User: What surface does this minibinder cover on its target, a universal stress protein from Frankiaceae?

Target: MIVVFGGVQIDSRATNPPRFRERDVPVVERRTADALDALRPRLLVGAAASGADLVVLAAARSKGLPVRVVLPFDVPTFKQTSVEDRGPQWCLRYDQLISSLKPDELEILDEVRDAGVYHRTNTRLFERAARLRQTADEEIVALVLRPVVSHRASVTDDLVDKARHAGLRVVAVPTLG

Starting binder: ETAEDRYVRELEGLSEPERRKVLARRAAEGSRSAAEDLSYLGDSEEERRSNHRLLELLSAGYTPEEAERILAQ

The predicted pose of the binder on its target:
């Protein structure tokens, strides 16, 4: 089994209504660890944005599960677009994760910086997962960290939509509560 | 000033229309944070649908100004 993961970023001080509060990080970490114990993936594929992505990656690393981090831009640029504005603690999580990766655990897509890049990255995550299957029948599951009540058009909802259109199972971890 | 402080300050005290403009500009420049925040913006279902449509148009390659003209039709 390969897990393609995603989810919401951690809330900033400007986020309203909340989607993923800093105070809920410990419970979401526990829910994520439990989900990985239930799914037992041999490989996880995803990005490294603040919040959900880094929570999943940290859980995978602590369990000794292999990861493939796929970024649309180089490490400094991805940090600027997807991590830094959530604060120094998420920058530290990002830097620690990146420094822990072997060269074959990180892929840079060299994408164009525009509003659509994260939707295109979601497509590339599923393409990468399909290519990394050991057999044509190996299951790919989407693991998504988001609020129970979600709205359309988000990058996270795009990941879910793509998984469902491909006939893949979707497992959700609530970020609120 | 940190990147977090700057992000919060740019949005602080803005009305929803003003916040929408800032987030749309930053999303068009490739900010994941702004794209995600725009997708959840709005106090009503109507406002949220309008912001979702704006993000869809930006993702299709329209500028914020072009996207707003399309939505005004």
């Amino acid at each position: 089994m390969i897990v393609v993961f995603g989810g919401v970023q951690i809330d900033s001080r400007a986020t309203n209504p909340p989607r993923f509060r800093e105070r809920d990080v410990p419970v979401v970490e526990r829910r994520t660890a439990d989900a990985l114990d239930a799914l037992r993936p041999r490989l996880l594929v995803g990005a490294a944005a603040s919040g959900a992505d880094l929570v999943v990656l940290a859980a995978a690393r602590s369990k000794g599960l292999p990861v493939r981090v796929v970024l649309p831009f180089d490490v400094p640029t991805f940090k600027q677009t997807s991590v830094e504005d959530r604060g120094p603690q998420w920058c530290l999580r990002y830097d620690q994760l990146i420094s822990s990766l072997k060269p074959d655990e990180l892929e840079i897509l060299d994408e164009v910086r525009d509003a659509g890049v994260y939707h295109r990255t979601n497509t590339r995550l599923f393409e990468r997962a399909a290519r990394l299957r050991q057999t044509a029948d190996e299951e790919i599951v989407a693991l998504v960290l988001r609020p129970v009540v979600s709205h359309r058009a988000s990058v996270t909802d795009d990941l879910v939509d793509k998984a469902r259109h491909a006939g893949l199972r979707v497992v959700a971890v609530p970020t609120l509560g | 000033e940190t990147a977090e402080d700057r992000y919060v300050r740019e949005l602080e005290g803005l009305s929803e229309p003003e916040r929408r403009k800032v987030l749309a500009r930053r999303a068009a420049e490739g900010s994941r944070s702004a794209a995600e925040d725009l997708s959840y913006l709005g106090d009503s279902e109507e406002e949220r649908r309008s912001n979702h449509r704006l993000l869809e148009l930006l993702s299709a390659g329209y500028t914020p100004e072009e996207a707003e003209r399309i939505l005004a039709q």

Advisor: It covers several loops and adjoining helices. The binder's first helix lies against target R13 and E84 to G87, its second reaches R113 and A115, its third meets Q9, R19, T81 and Y118, and its fourth rests on R152 and A153. All structures and outcomes here are computed, with no experimental confirmation.

User: What do E4R, R19W, E29Q and Y40H do to the starting binder?

Advisor: They are expected to reduce affinity. In the first helix, binder E4 forms a salt bridge with target R13, whereas R4 brings a like charge and loses that contact. The bridge from binder D5 to R13 also goes. Binder W19 rests on target A14, Q29 keeps its backbone bond to target R113, and H40 trades target S154 for T15. Charge reversal is a plausible cause, though not isolated.

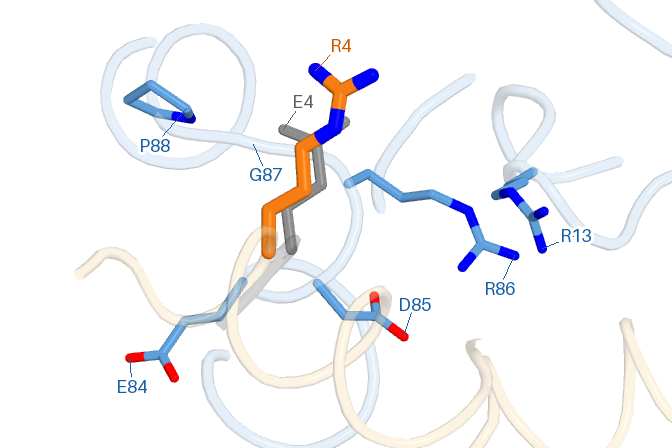
E4R near target R13 and E84 to P88, with the old side chain gray, the new one orange and target residues blue. These views use one predicted model apiece and draw its polar contacts as dashes; a bond that most other predictions lack is treated as absent in the text.

User: What about A3R, Y7F, S31N and L55V?

Advisor: This variant comes out behind in the prediction. Binder R3 gains a salt bridge to target E84, F7 still lies against target D85, N31 remains peripheral, and V55 meets target S154. However, packing is lost between binder E4 and target R13, and between binder H52 and target A153, which may outweigh the gains.

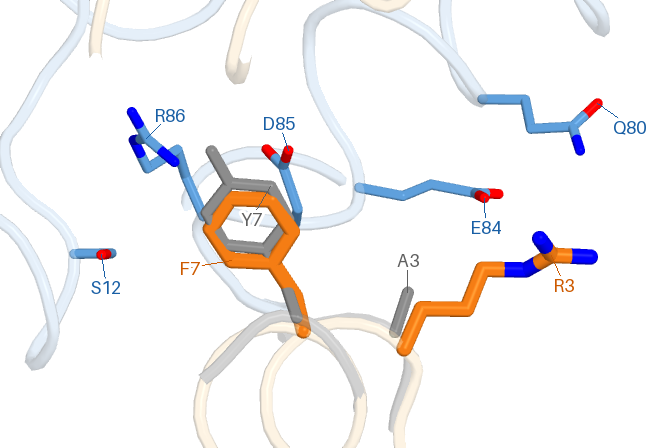
Y7F and A3R beside target E84 and D85.

User: And H52F alone?

Advisor: Predicted affinity is higher, and this becomes the working design. In the fourth helix, both rings contact target R152 and A153. Phenylalanine is less polar, so it may better suit the alanine methyl and the arginine's hydrocarbon stem.

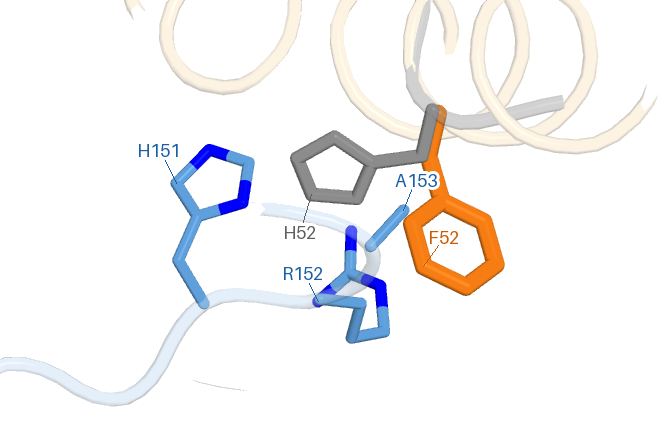
H52F beside target H151, R152 and A153.

User: How do E4Y, R32P, L58I and S59A fare on that design?

Advisor: Predicted binding is greatly reduced. Binder R32, in the third helix, hydrogen-bonds to the target's G7 backbone and lies against Q9, A49, S82, Y118 and V155. Proline gives these up, touches target F73 and T81, and lacks a backbone NH to donate. That probably outweighs binder Y4 bonding to the target's R13 backbone and I58 and A59 meeting target A115.

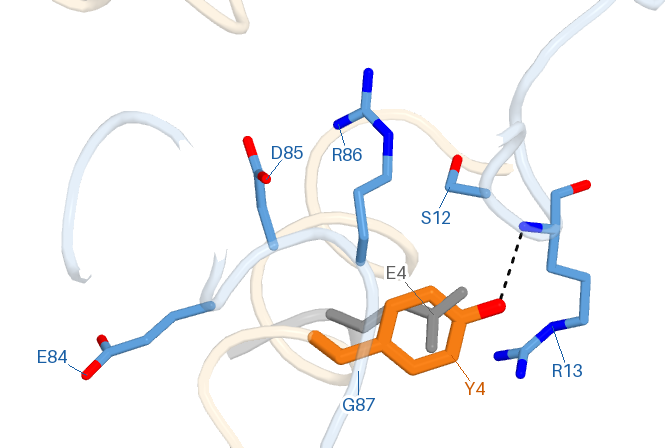
E4Y among target S12, R13 and E84 to G87.

User: What does S31N do by itself?

Advisor: Predicted binding is essentially unchanged, so the working design keeps serine. Either side chain in this binder loop only grazes target T81, D85 and Y118.

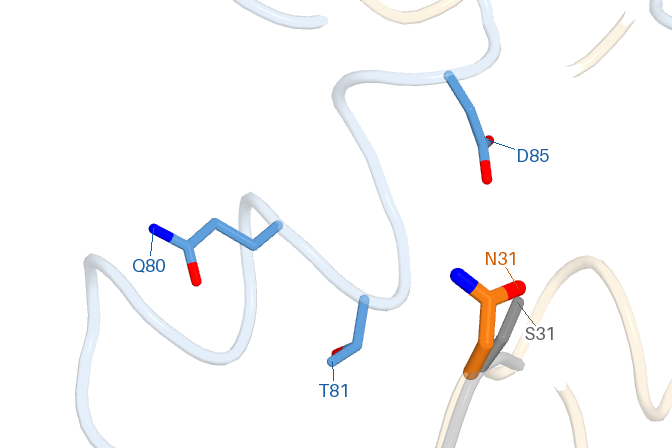
S31N near target Q80, T81 and D85.

User: And E4Y, Y7F, G30H and L55F together?

Advisor: The variant is expected to be a much weaker binder. It has no reliable placement, so its contacts are unknown. Binder G30 normally bonds through its backbone to target Y118, and a bulky residue might distort that loop, but no mutation can be singled out.

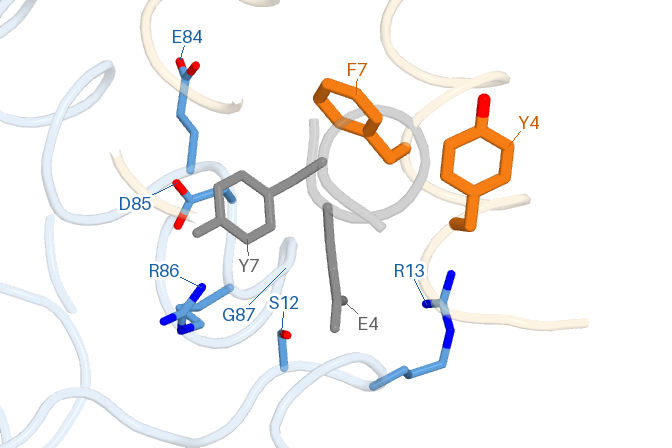
E4Y and Y7F laid onto the earlier pose, near target R13 and D85.

User: What happens with E4Y, R32N, E36R and S39V?

Advisor: Predicted affinity is far lower. Binder N32 still reaches target S82 and Y118 but loses G7, Q9, A49 and V155. Reversing the charge of binder E36 removes its salt bridge to target R19. Both losses could matter, despite binder Y4 bonding to target R13 and V39 adding contact with target A153.

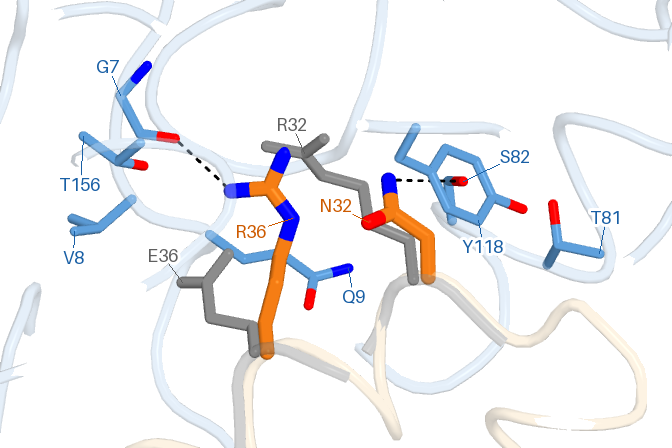
R32N and E36R near target G7, Q9, S82 and Y118.

User: What about F52Q?

Advisor: It is expected to reduce affinity. Binder Q52 keeps contact with target A153 but loses R152, consistent with a broad nonpolar ring covering this patch better than a flexible amide.

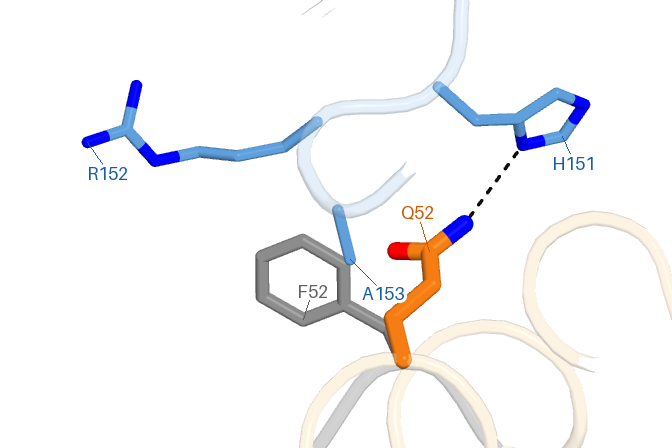
F52Q beside target H151, R152 and A153.

User: And A27T?

Advisor: It comes out level in the prediction and is not kept. This second-helix position exchanges a backbone hydrogen bond with target A115 for packing against it, while binder R32 loses contact with target Q9.

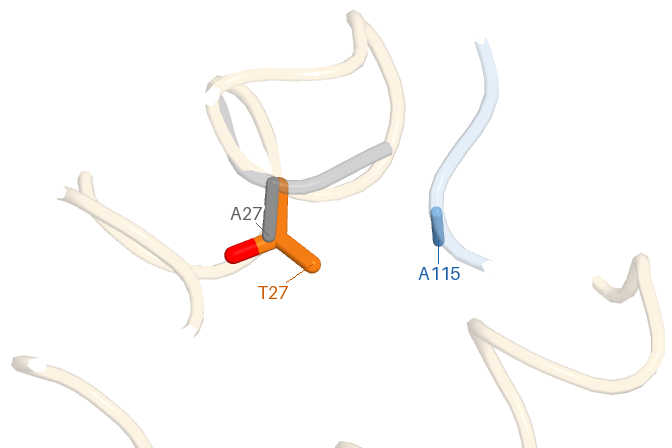
A27T beside target A115.

User: How does the trial of R19Q, E29Q, R32G and F52Q go?

Advisor: It comes out far behind in the prediction. Binder G32 has backbone bonds to target T81 and Y118, but no side chain to fill the arginine's space. F52Q, unfavorable alone, probably adds to the cost. Binder position 19 has no stable contact either way, and Q29 keeps its bond to target R113.

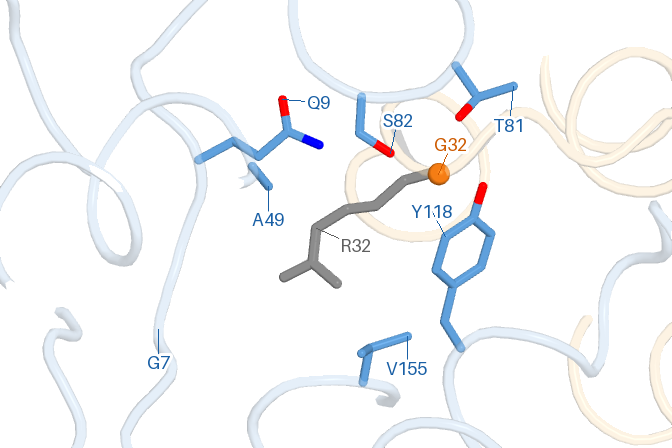
R32G amid target G7, A49, S82, Y118 and V155.

User: What does E45D do?

Advisor: Predicted affinity is about the same, and the working design stays. Binder E45, in the fourth helix, only brushes target R152, so the shorter aspartate seems to have little to lose.

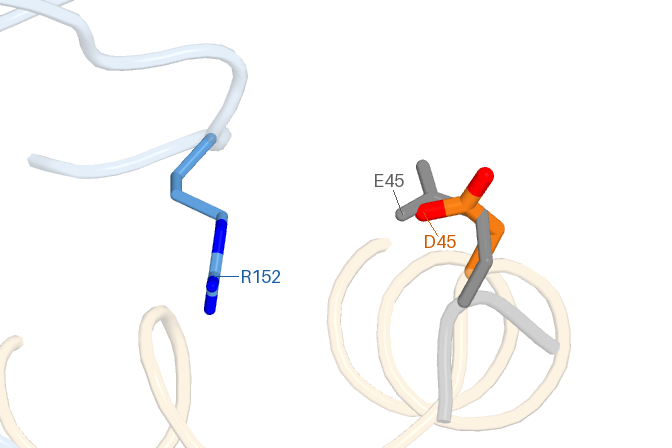
E45D near target R152.

User: And R32A alone?

Advisor: Predicted binding is reduced. Alanine keeps the backbone bond to target T81 and touches S82 and Y118, but cannot reach G7, Q9, A49 or V155. Binder S33 also loses its backbone bond to target Q9. This isolates a contribution from the long arginine side chain.

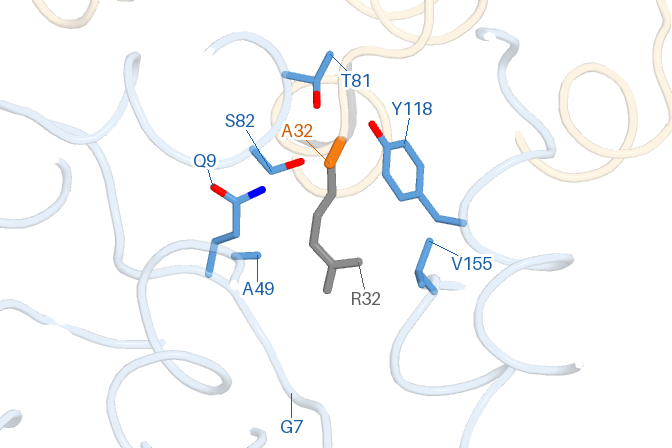
R32A amid target G7, A49, S82, Y118 and V155.

User: What about Y7K, G30I, R32L and S33H?

Advisor: They are expected to reduce affinity sharply, and the binder cannot be placed with confidence. The original residues contact target D85, Y118, T81 and Q9, with the small binder S33 hydrogen-bonding to both Q9 and D85. Bulkier residues at binder positions 30 and 33 may crowd this polar network.

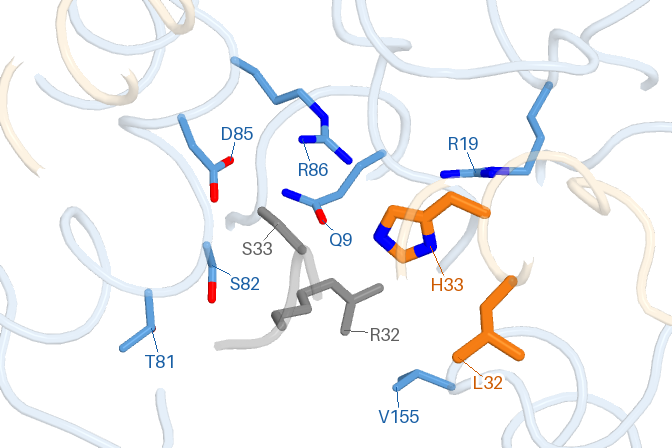
R32L and S33H laid onto the earlier pose, near target Q9, T81 and D85.

User: And E36W?

Advisor: This is expected to be a far weaker binder, with no dependable pose. In the third helix, binder E36 lies against target V8 and Q9, bonds to the Q9 backbone and pairs with target R19. Tryptophan lacks the charge and is probably too large for the site.

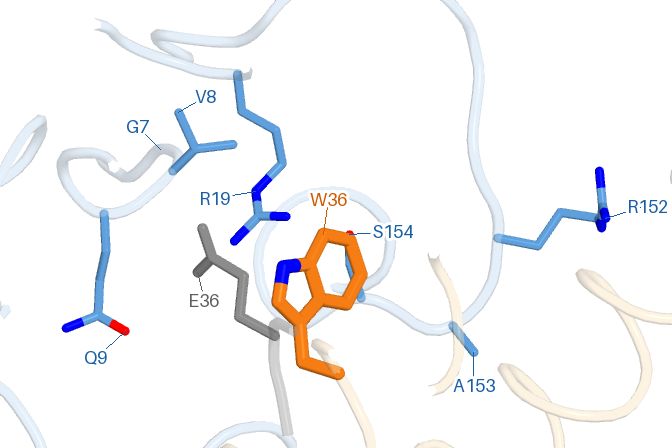
E36W laid onto the earlier pose, near target V8, Q9 and R19.

User: How do E4Y, S31N, L55A and L58I fare?

Advisor: They come out ahead in the prediction, and all enter the working design. Binder Y4 replaces the salt bridge to target R13 with packing and a bond to its backbone, and also covers target S12. Binder N31 and A55 only skim the target, and I58 makes no lasting contact. Binder F52 shifts from target R152 to A115 and H119, perhaps using room left by L55A. The tyrosine and this repacking may both help, but neither is isolated, and E4Y also appears in variants that fall far behind.

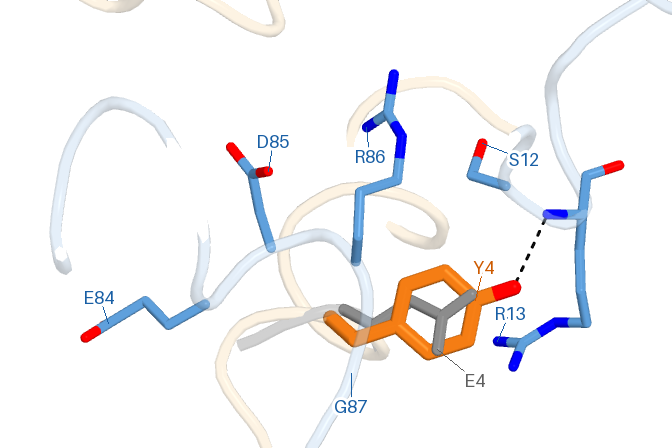
E4Y among target S12, R13 and E84 to G87.

User: What do A3V, E29Q, S39R and S59E do from there?

Advisor: Predicted affinity is much lower. Binder S39 sits against target S154, which the larger arginine hardly contacts. Binder E59 trades a bond to the target's A115 backbone for bonds to H119 and S154. Binder V3 and Q29 keep their partners, but Y4 loses target S12 and R13, suggesting that the larger side chains shift the whole binder.

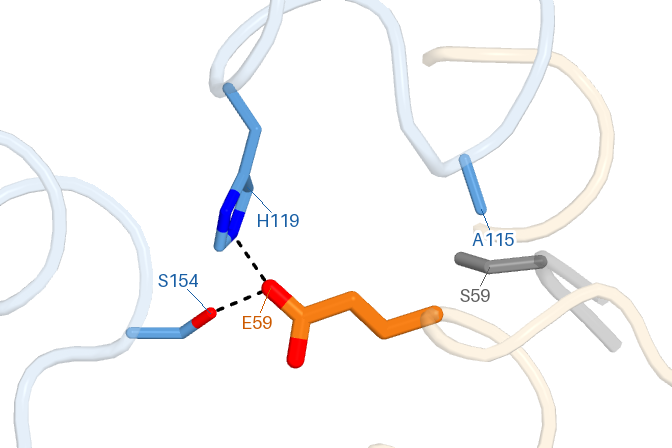
S59E near target A115, H119 and S154, with the old binder laid onto the new pose.

User: And D5E?

Advisor: Predicted binding is effectively unchanged, so D5 stays. This first-helix position loses its salt bridge to target R13, but binder E12 forms one instead, which may compensate.

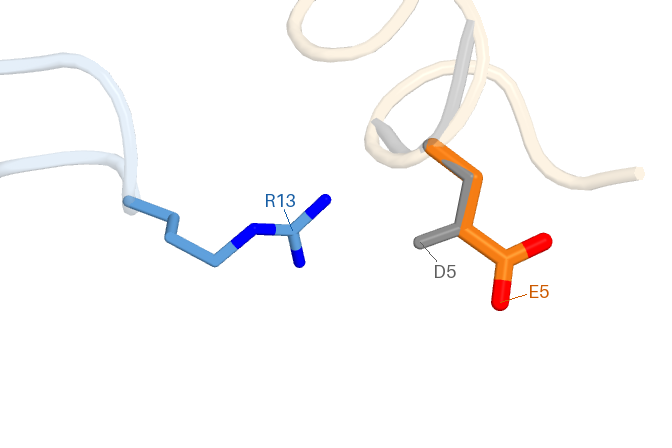
D5E near target R13.

User: What about R19W, A28R, R32L and D37P?

Advisor: Predicted binding is greatly reduced, and no trustworthy pose emerges. D37P removes the acid that pairs with target R19 and R86 and puts proline inside the third helix. R32L removes the arginine's reach, and A28R adds positive charge near target R113. Any of these could contribute.

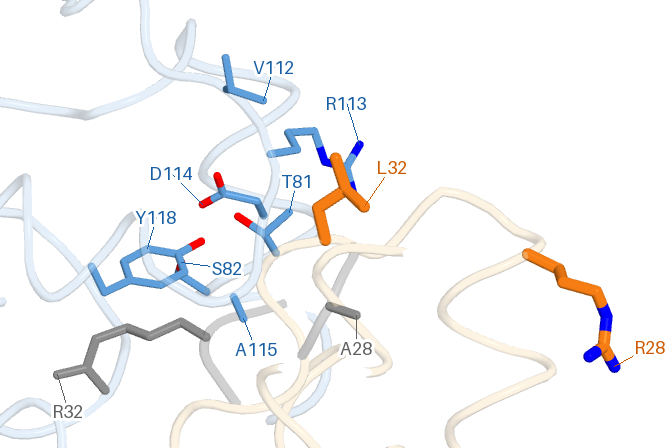
R32L and A28R laid onto the earlier pose, near target S82, R113 and Y118.

User: Which design is best overall, and what does this target want?

Advisor: The best carries E4Y, S31N, H52F, L55A and L58I. It has a confidently modelled interface and is expected to be a much stronger binder than the start.

Final binder: ETAYDRYVRELEGLSEPERRKVLARRAAEGNRSAAEDLSYLGDSEEERRSNFRLAELISAGYTPEEAERILAQ

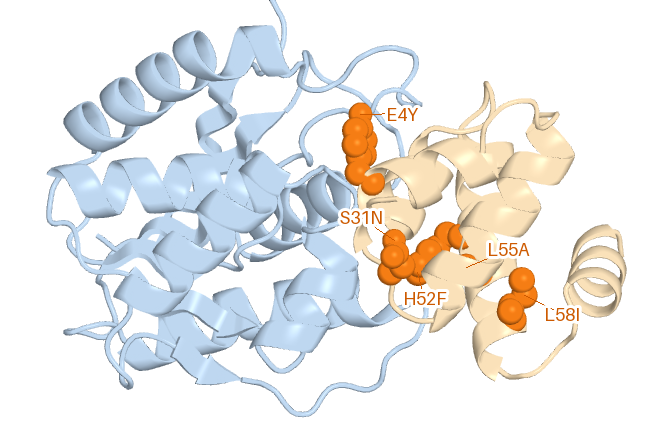
The final complex, with the target pale blue, the binder pale orange and changed side chains as orange spheres.

The predictions favor a polar center on the binder's third helix. Single mutations support arginine at 32, reaching target G7, A49 and Y118, and glutamate at 36, facing target Q9 and R19. Contacts and combined mutations more tentatively support binder G30, small residues at 33, 39 and 59, and an acid at 37 for target R19 and R86.

Around that center, they favor phenylalanine at binder position 52, and tyrosine at 4 in combination with N31, A55 and I58. Modest changes at binder positions 5, 27, 31 and 45 make little predicted difference. The predictions argue against shortening binder R32 or putting a bulky ring at 36 and, less certainly, against positive charge facing the target's arginines, bulk at 30 or 33, and proline in the third helix.